The target is a DUF402 domain-containing protein from Actinomycetes. The binder is a 68-residue minibinder whose contacts come from two helices and the short tail after them.

Target sequence: MSEQVNVLARVVRWRRTGARTFAFAARVDGTWWVLRLNDFPHHPLYTLFVDRHVVGDVEDVSSRAPAWDLDAAERPSLTDEQRDEVLALTRGLEPYGSEVGRPCEGDWCSCAGDRM
Starting binder sequence: SKEERKEILRELRSILIELKKVWERLEKIASILRKMGENEEAKEVEEIRKELRKIIKRIIEIILKLSN

Structure prediction before any mutation:
């Protein structure tokens, strides 16, 4: 799906989840938008998910400002319930490639924040 | 100030992109050296890449702390 350009043009109020790997989330049109921090530089810096569906990799979010200003995440964090919901949605998606059934298996790759 | 913090974060993220480009170029060089049989030099280039990865991860940690 070629939705990446349209998605990146939207203004998103990113909130912190408190997790390292899925650190940013936003509630958009009844869905959760979640960014996964990947093992950079082996993989693009972030991957965008809408609920559990991958939209695409996002390496240079600053080129999309002001729509994706991750650094404006001074807003209140997610509630505990919202954080639990986001983390439940992203369970099992921590390694890069798991979204297409090909999780990264490199010895020198640490794709999940919990392993770091 | 808040605006200075945002400018610093944008610069650090831009630096990460440039460092990845260097990291990839060094990987290509190491590959070529191995094909040429220059295995000691290829090993040295890979060690440089490991140090660069450490630098990259340190920058990411700074970004994570500053973007709080």

No affinity is measured here: the structures are computed, and every outcome rests on predicted scores for the interface.

The site has two characters. One part is acidic: target residues D69, D71 and E74 lie along one stretch, with E59 and D60 in another loop and D39 near the second helix. The other part is hydrophobic and partly aromatic, built around target F40 and P41, with L37 and F24 close by. Target R16 and R20 add positive charge at the edge.

The starting binder matches this pattern. On helix 1, its K2, K6, R13 and K20 pair with target E74, D69, D71 and E59, while its L16 and W23 cover F40, P41 and H42. On helix 2, its I56, I60 and L64 rest on F40, P41 and L37. Its R53 and K57 both reach target D39, and its E61 pairs with target R20. This design is the first reference, and each trial changes whichever design is the reference at that point.

### Trial 1: R13M

The substitution is R13M, in the middle of helix 1. In the reference, the binder's R13 makes a salt bridge with target D71 and a hydrogen bond to target Y46.

If R13M is engineered into this binder, the target is predicted to find it a looser partner. The reference stays as it is. M13 rests against target S62 and makes neither of the old polar contacts. The likely reason is charge: methionine is neutral and cannot pair with an aspartate.

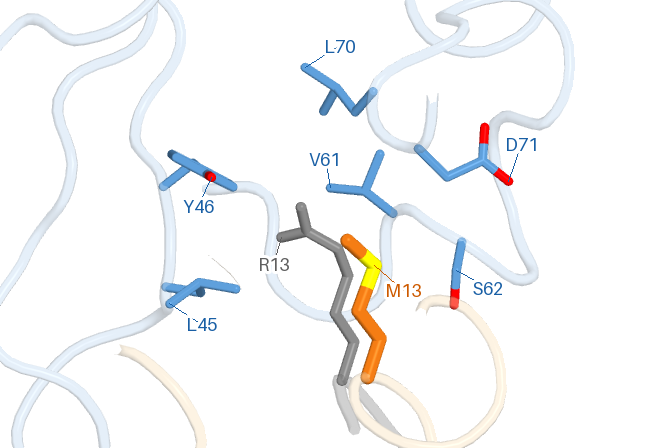
Close-up of R13M, with the old side chain in gray, the new one in orange and target residues, including Y46, S62 and D71, in blue. Each close-up shows one of several predicted models, with close polar atoms joined by dashes; the description keeps to bonds found in a majority of the models.

### Trial 2: K6R/L16K/E61P

Three substitutions come together: K6R and L16K on helix 1, and E61P on helix 2. In the reference, K6 forms a salt bridge with target D69, L16 covers target F40, and E61 forms a salt bridge with target R20.

The grip of the K6R/L16K/E61P variant on the target is predicted to loosen greatly, so the reference is kept. The model does not place this variant reliably, and its new contacts cannot be read. Proline is a poor fit inside a helix, and L16K sets a charge where a greasy side chain met an aromatic ring. Either could be responsible, and the trial does not separate them.

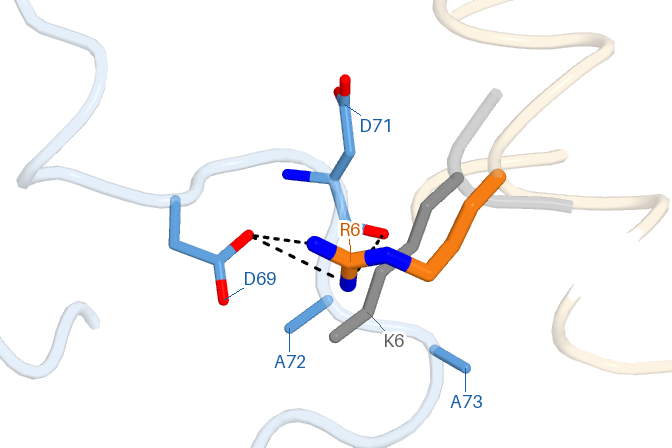
Close-up of K6R, with target residues D69, D71, A72 and A73.

### Trial 3: L9F/R13W/K20L

All three substitutions are on helix 1. In the reference, L9 lies against target D71, R13 holds target D71 and Y46, and K20 pairs with target E59 while also covering F40 and P41.

Relative to the reference, L9F/R13W/K20L probably binds far worse, on the model's prediction. Nothing is carried forward. Again there is no trustworthy placement to read contacts from. Two of the changes remove positive charges that face target acids, which may explain much of the loss. The share due to each substitution is unknown.

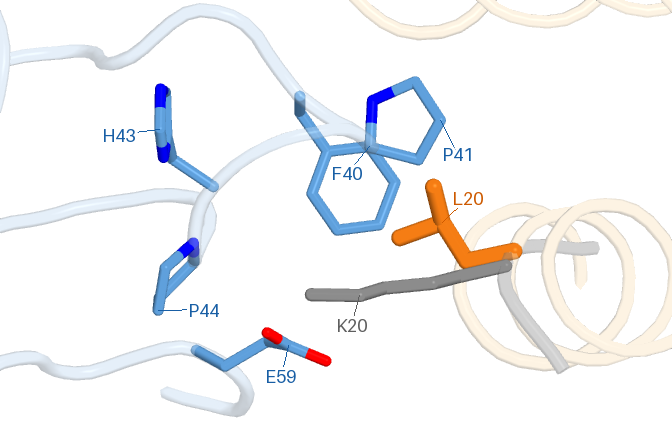
Close-up of K20L, the variant laid onto the earlier design's pose, with target residues F40, P41, H43, P44 and E59.

### Trial 4: K57L

The single substitution is K57L, on helix 2. In the reference, K57 makes a salt bridge with target D39, the same acid that the binder's R53 holds.

Of the two, the reference and the K57L variant, the predicted better binder of the target is neither. The reference stays. L57 has only a slight contact with target F40, and the binder's K2 no longer rests on target E74. Since R53 also reaches D39 in the reference, the charge at position 57 may be partly redundant.

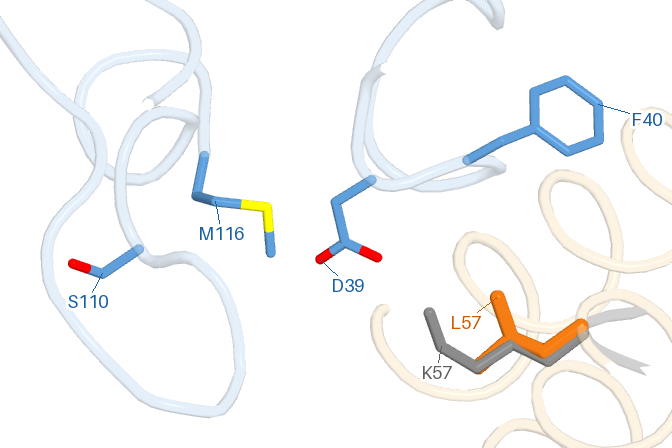
Close-up of K57L, with target residues D39, F40, S110 and M116.

### Trial 5: W23Q/S67K

W23Q is toward the end of helix 1, and S67K is near the end of helix 2. In the reference, W23 covers target P41 and H42, while S67 makes only light contact with target R16 and F24.

The W23Q/S67K variant of the binder is expected to lose affinity, and the reference is unchanged. Q23 finds no lasting contact with the target. K67 does lie against target F24, but the binder's K57 loses its salt bridge with D39. Glutamine has no aromatic surface to offer P41 and H42, which is a plausible cause, though S67K cannot be cleared.

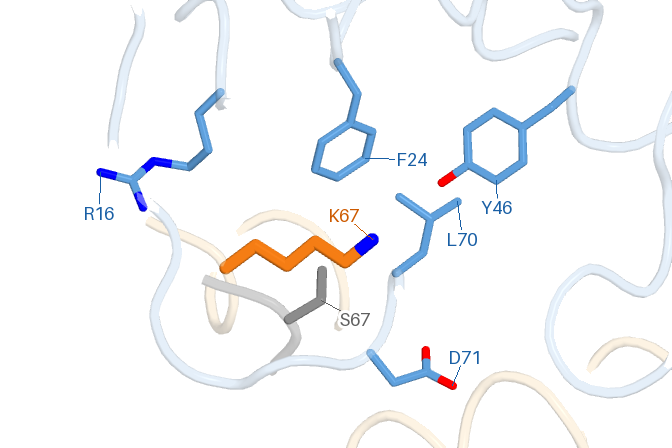
Close-up of S67K, with target residues R16, F24, Y46, L70 and D71.

### Trial 6: K20Y/I56M/K57L

K20Y is on helix 1; I56M and K57L are on helix 2. In the reference, K20 pairs with target E59 and covers F40 and P41, I56 covers the same F40 and P41, and K57 pairs with target D39.

If K20Y/I56M/K57L is engineered into this binder, the target is predicted to find it a much looser partner. The reference holds. The variant's placement is too uncertain for its contacts to be described. K57L alone made no predicted difference in trial 4, so suspicion falls on K20Y, I56M or the combination. Tyrosine at position 20 gives up the charge that faces E59.

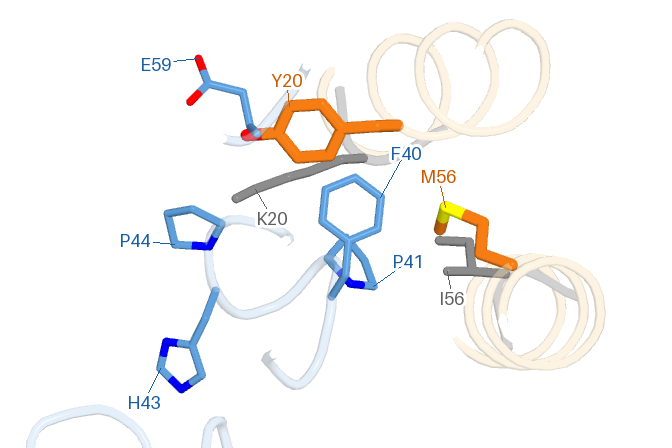
Close-up of K20Y and I56M, with target residues F40, P41, H43, P44 and E59.

### Trial 7: K20V/W23Y

Both substitutions are on helix 1. In the reference, K20 holds target E59 and covers F40 and P41, and W23 covers target P41 and H42.

The grip of the K20V/W23Y variant on the target is predicted to loosen greatly, and the reference is retained. Here too the model offers no dependable view of the new contacts. Valine cannot replace lysine's salt bridge with E59, while tyrosine at least stays aromatic. That points toward position 20, without proving it.

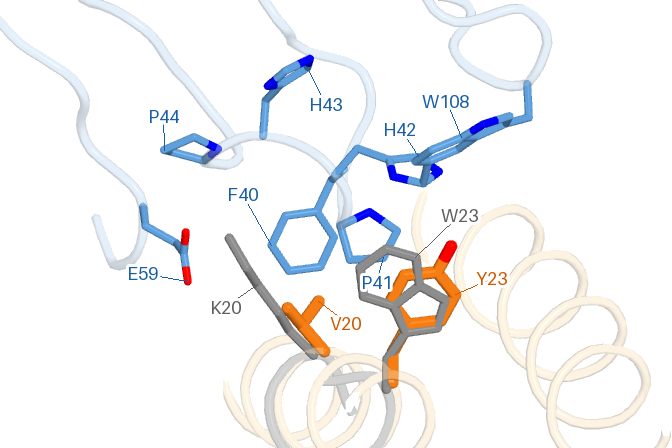
Close-up of K20V and W23Y, the variant laid onto the earlier design's pose, with target residues F40, P41, H42, E59 and W108 among those drawn.

### Trial 8: L9I

The single substitution is L9I, on helix 1. In the reference, L9 lies against target D71.

Relative to the reference, L9I probably binds better, by prediction. The variant becomes the new reference, so I9 is carried forward. I9 keeps the contact with D71 and adds one with target A73, and the binder's R13 gains a hydrogen bond to the backbone of target L70. Leucine and isoleucine are equally greasy and equal in size, so the difference probably lies in the shape of the side chain.

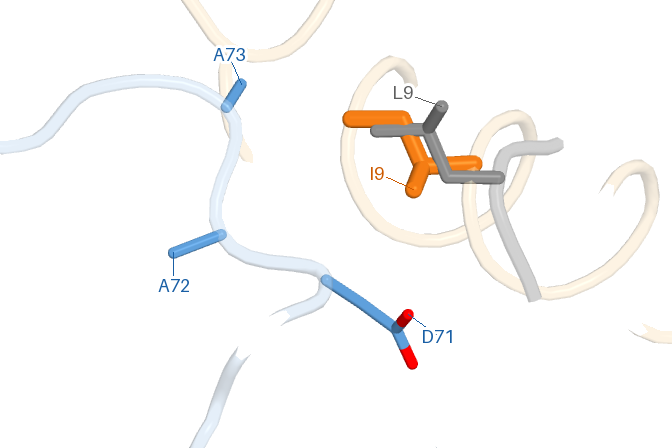
Close-up of L9I, with target residues D71, A72 and A73.

### Trial 9: L16F

The single substitution is L16F, on helix 1. In the reference, L16 covers target F40.

Of the two, the reference and the L16F variant, the better binder of the target is predicted to be the reference, by a wide margin. It therefore stays. F16 touches both F40 and target L45, yet the binder's R13 loses its hydrogen bond to target Y46. The ring may be too bulky for this spot, since its extra contact brings no predicted benefit.

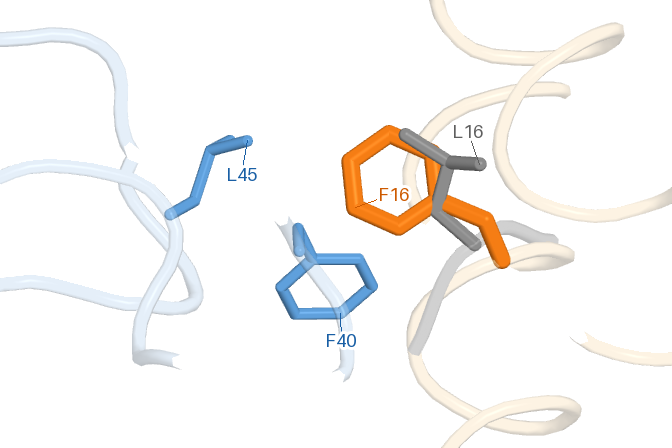
Close-up of L16F, with target residues F40 and L45.

### Trial 10: K6R/R53K

K6R is on helix 1 and R53K on helix 2. In the reference, K6 pairs with target D69 and lies against D71. R53 pairs with target D39, and both hydrogen-bonds to and rests on target H42.

The K6R/R53K variant of the binder is expected to gain affinity. It becomes the new reference, with both substitutions carried forward. R6 keeps its old contacts and adds target A72. K53 keeps its own and adds a hydrogen bond to the backbone of target W108. Both swaps preserve the positive charge facing an acid, which fits the result, but the gain cannot be divided between them.

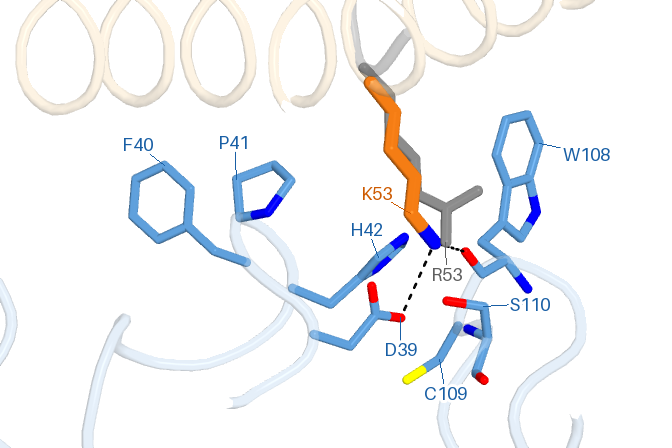
Close-up of R53K, with target residues D39, H42 and W108 among those drawn.

### Trial 11: R5K/K57Q/N68D

R5K is on helix 1, K57Q on helix 2 and N68D at the end of the chain. In the reference, R5 rests on target A73 and E74 and pairs with E74, K57 pairs with target D39, and N68 hydrogen-bonds to target R16.

If R5K/K57Q/N68D is engineered into this binder, the target is predicted to find it a tighter partner. All three substitutions pass into the new reference. K5 keeps the contacts of R5. Q57 exchanges the salt bridge for hydrogen bonds to target R20 and to the backbone of F40. D68 forms a salt bridge with R16, and its backbone hydrogen-bonds to that of target E74. The binder's K2, I60 and E61 also gain contacts, with A73, L37 and R20. Placing a negative charge opposite R16 is a likely contributor, though the three effects are not separated.

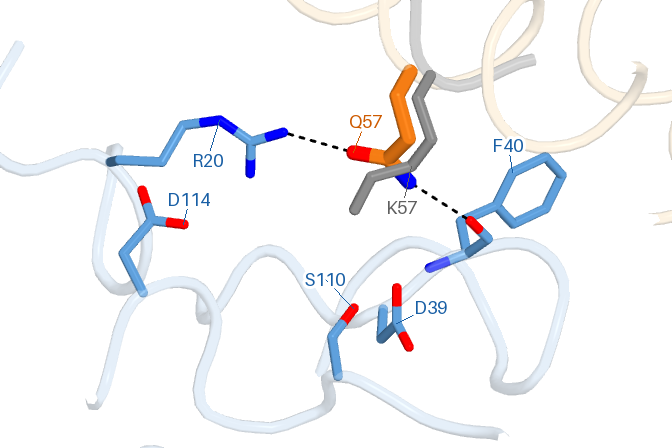
Close-up of K57Q, with target residues R20, D39, F40, S110 and D114.

### Trial 12: R6W/I9S

Both substitutions are on helix 1. In the reference, R6 pairs with target D69 and lies against D71 and A72, and I9 lies against D71 and A73.

The grip of the R6W/I9S variant on the target is predicted to loosen greatly, so neither substitution is kept. W6 touches only D71. S9 hydrogen-bonds to D71 but no longer reaches A73, and the binder's K2 and K5 lose packing nearby. Tryptophan has no charge for D69, and serine is small and polar where a greasy side chain sat. Either or both may matter.

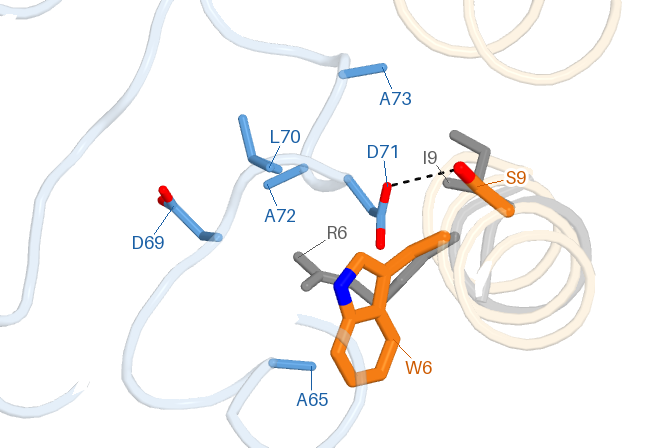
Close-up of R6W and I9S, with target residues D69, D71, A72 and A73 among those drawn.

### Trial 13: R6E/L64Q

R6E is on helix 1 and L64Q on helix 2. In the reference, R6 pairs with target D69 and lies against D71 and A72, while L64 covers target R20, F24 and L37.

Relative to the reference, R6E/L64Q probably binds worse, according to the prediction. The reference remains. E6 lies against D71, A72 and A73 and hydrogen-bonds to the backbone of A73, but Q64 keeps only L37. The binder's K5 also loses its contacts with target E74. Glutamate brings negative charge to an already acidic patch, a likely drawback, and L64Q may add to it.

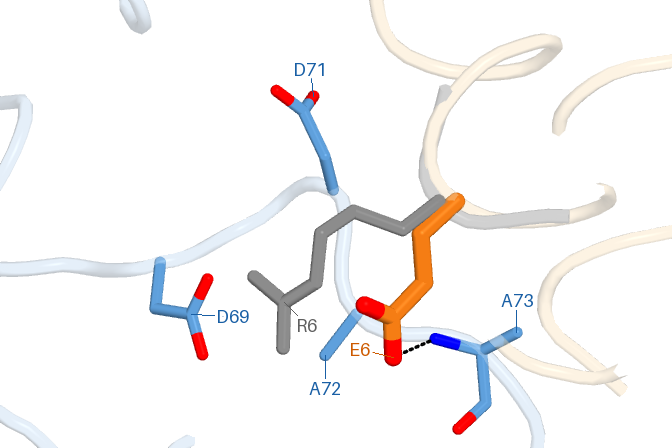
Close-up of R6E, with target residues D69, D71, A72 and A73.

### Trial 14: L16F/D68S

L16F is on helix 1 and D68S at the end of the chain. In the reference, L16 covers target F40, while D68 pairs with target R16 and its backbone hydrogen-bonds to that of E74.

Of the two, the reference and the L16F/D68S variant, the predicted better binder of the target is the reference. It is kept. F16 again touches F40 and L45. S68 still rests on R16, but without a salt bridge, and the binder's K5 loses its hold on E74. New contacts from R13 to target V61 and from Q57 to D39 do not make up for this. L16F also did badly alone in trial 9, so it is a reasonable suspect. D68S, which gives up a charge, is not isolated.

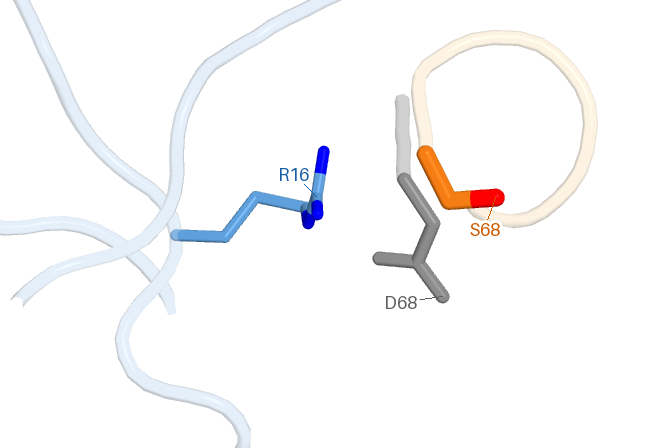
Close-up of D68S, with target residue R16.

### Trial 15: I9V

The single substitution is I9V, on helix 1. In the reference, I9 lies against target D71 and A73.

The I9V variant of the binder is expected to keep its affinity, and the reference is left unchanged. V9 touches D71 but not A73. The binder's R10 gains a salt bridge with D71, while K2 loses A73 and L64 loses R20. Valine is a slightly smaller greasy side chain, also branched, so a near-even result is unsurprising.

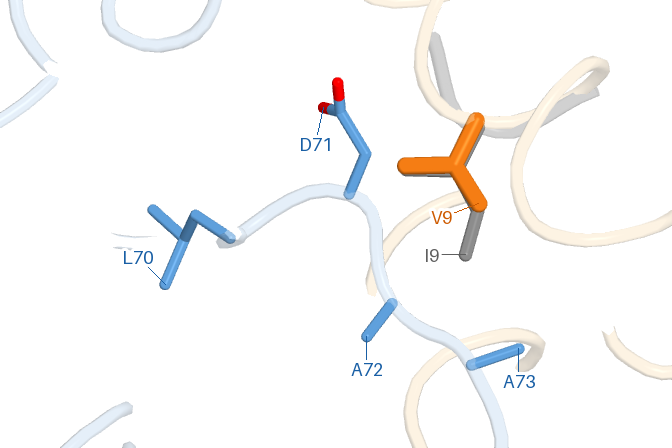
Close-up of I9V, with target residues L70, D71, A72 and A73.

### Trial 16: W23F/K28R/E47D

W23F and K28R are on helix 1, and E47D is on helix 2. In the reference, W23 covers target P41 and H42, while K28 and E47 have no lasting contact with the target.

If W23F/K28R/E47D is engineered into this binder, the target is predicted to find it an unchanged partner. The reference stays. F23 still covers P41 and H42 and adds target W108, while R28 and D47 remain without steady contacts. Phenylalanine keeps the aromatic character of position 23, which probably explains why little changes.

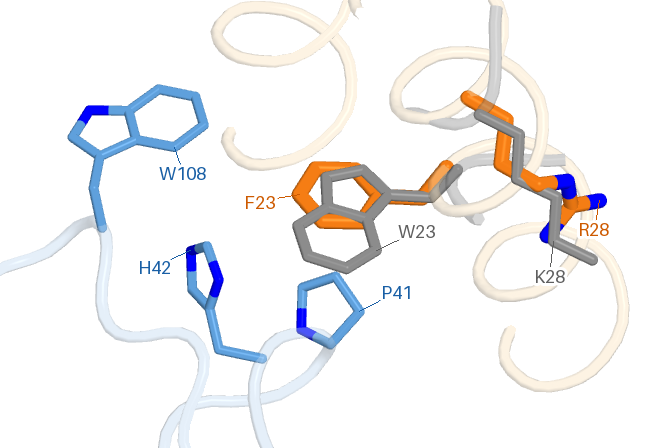
Close-up of W23F and K28R, with target residues P41, H42 and W108.

### The best design

The best design overall is the reference set in trial 11. It carries R5K, K6R, L9I, R53K, K57Q and N68D, and is predicted to bind far better than the starting binder.

Final binder sequence: SKEEKREIIRELRSILIELKKVWERLEKIASILRKMGENEEAKEVEEIRKELKKIIQRIIEIILKLSD

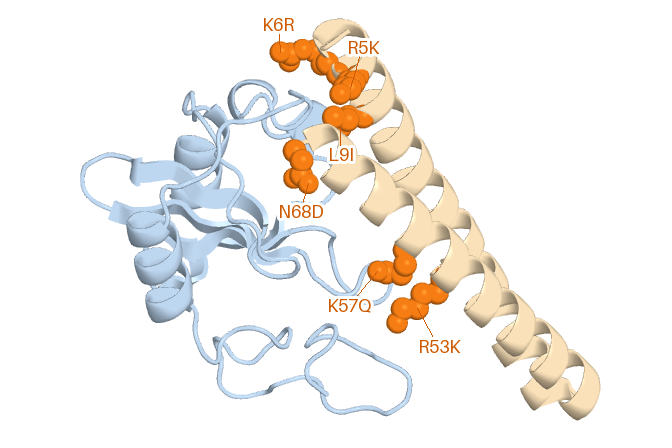
The whole final complex, with the target in pale blue, the binder in pale orange and the side chains that differ from the start as orange spheres.

### What this target wants from a binder

The predictions favor positive charge along the first helix, facing the target's acids. Binder position 13 has the clearest case: arginine holds D71 and Y46, and methionine alone is predicted to weaken binding. Position 6 favors lysine or arginine near D69, and position 5 accepts either near E74. Position 20 should probably stay lysine, opposite E59. Its three neutral replacements all sit in variants predicted to be far worse, though never alone.

Between these charges, position 9 wants a modest, branched, greasy side chain. Isoleucine is predicted to beat leucine, and valine matches isoleucine. Position 16 wants leucine against F40, and phenylalanine there is best avoided. Position 23 appears to need an aromatic side chain over P41 and H42, with tryptophan or phenylalanine both suitable.

On the second helix, positions 56, 60 and 64 supply greasy cover for F40, P41, L37 and F24. Polar or altered side chains at 56 and 64 appear only in losing combinations, so keeping isoleucine and leucine is the cautious choice. Position 53 favors a positive charge near D39, whereas position 57 is tolerant and can be glutamine. Negative charge belongs at positions 61 and 68, facing R20 and R16, although neither has been tested alone.

What to avoid, on these predictions, is neutralizing the charges that face the acids, adding negative charge beside D69 and D71, and judging a substitution by its number of contacts alone.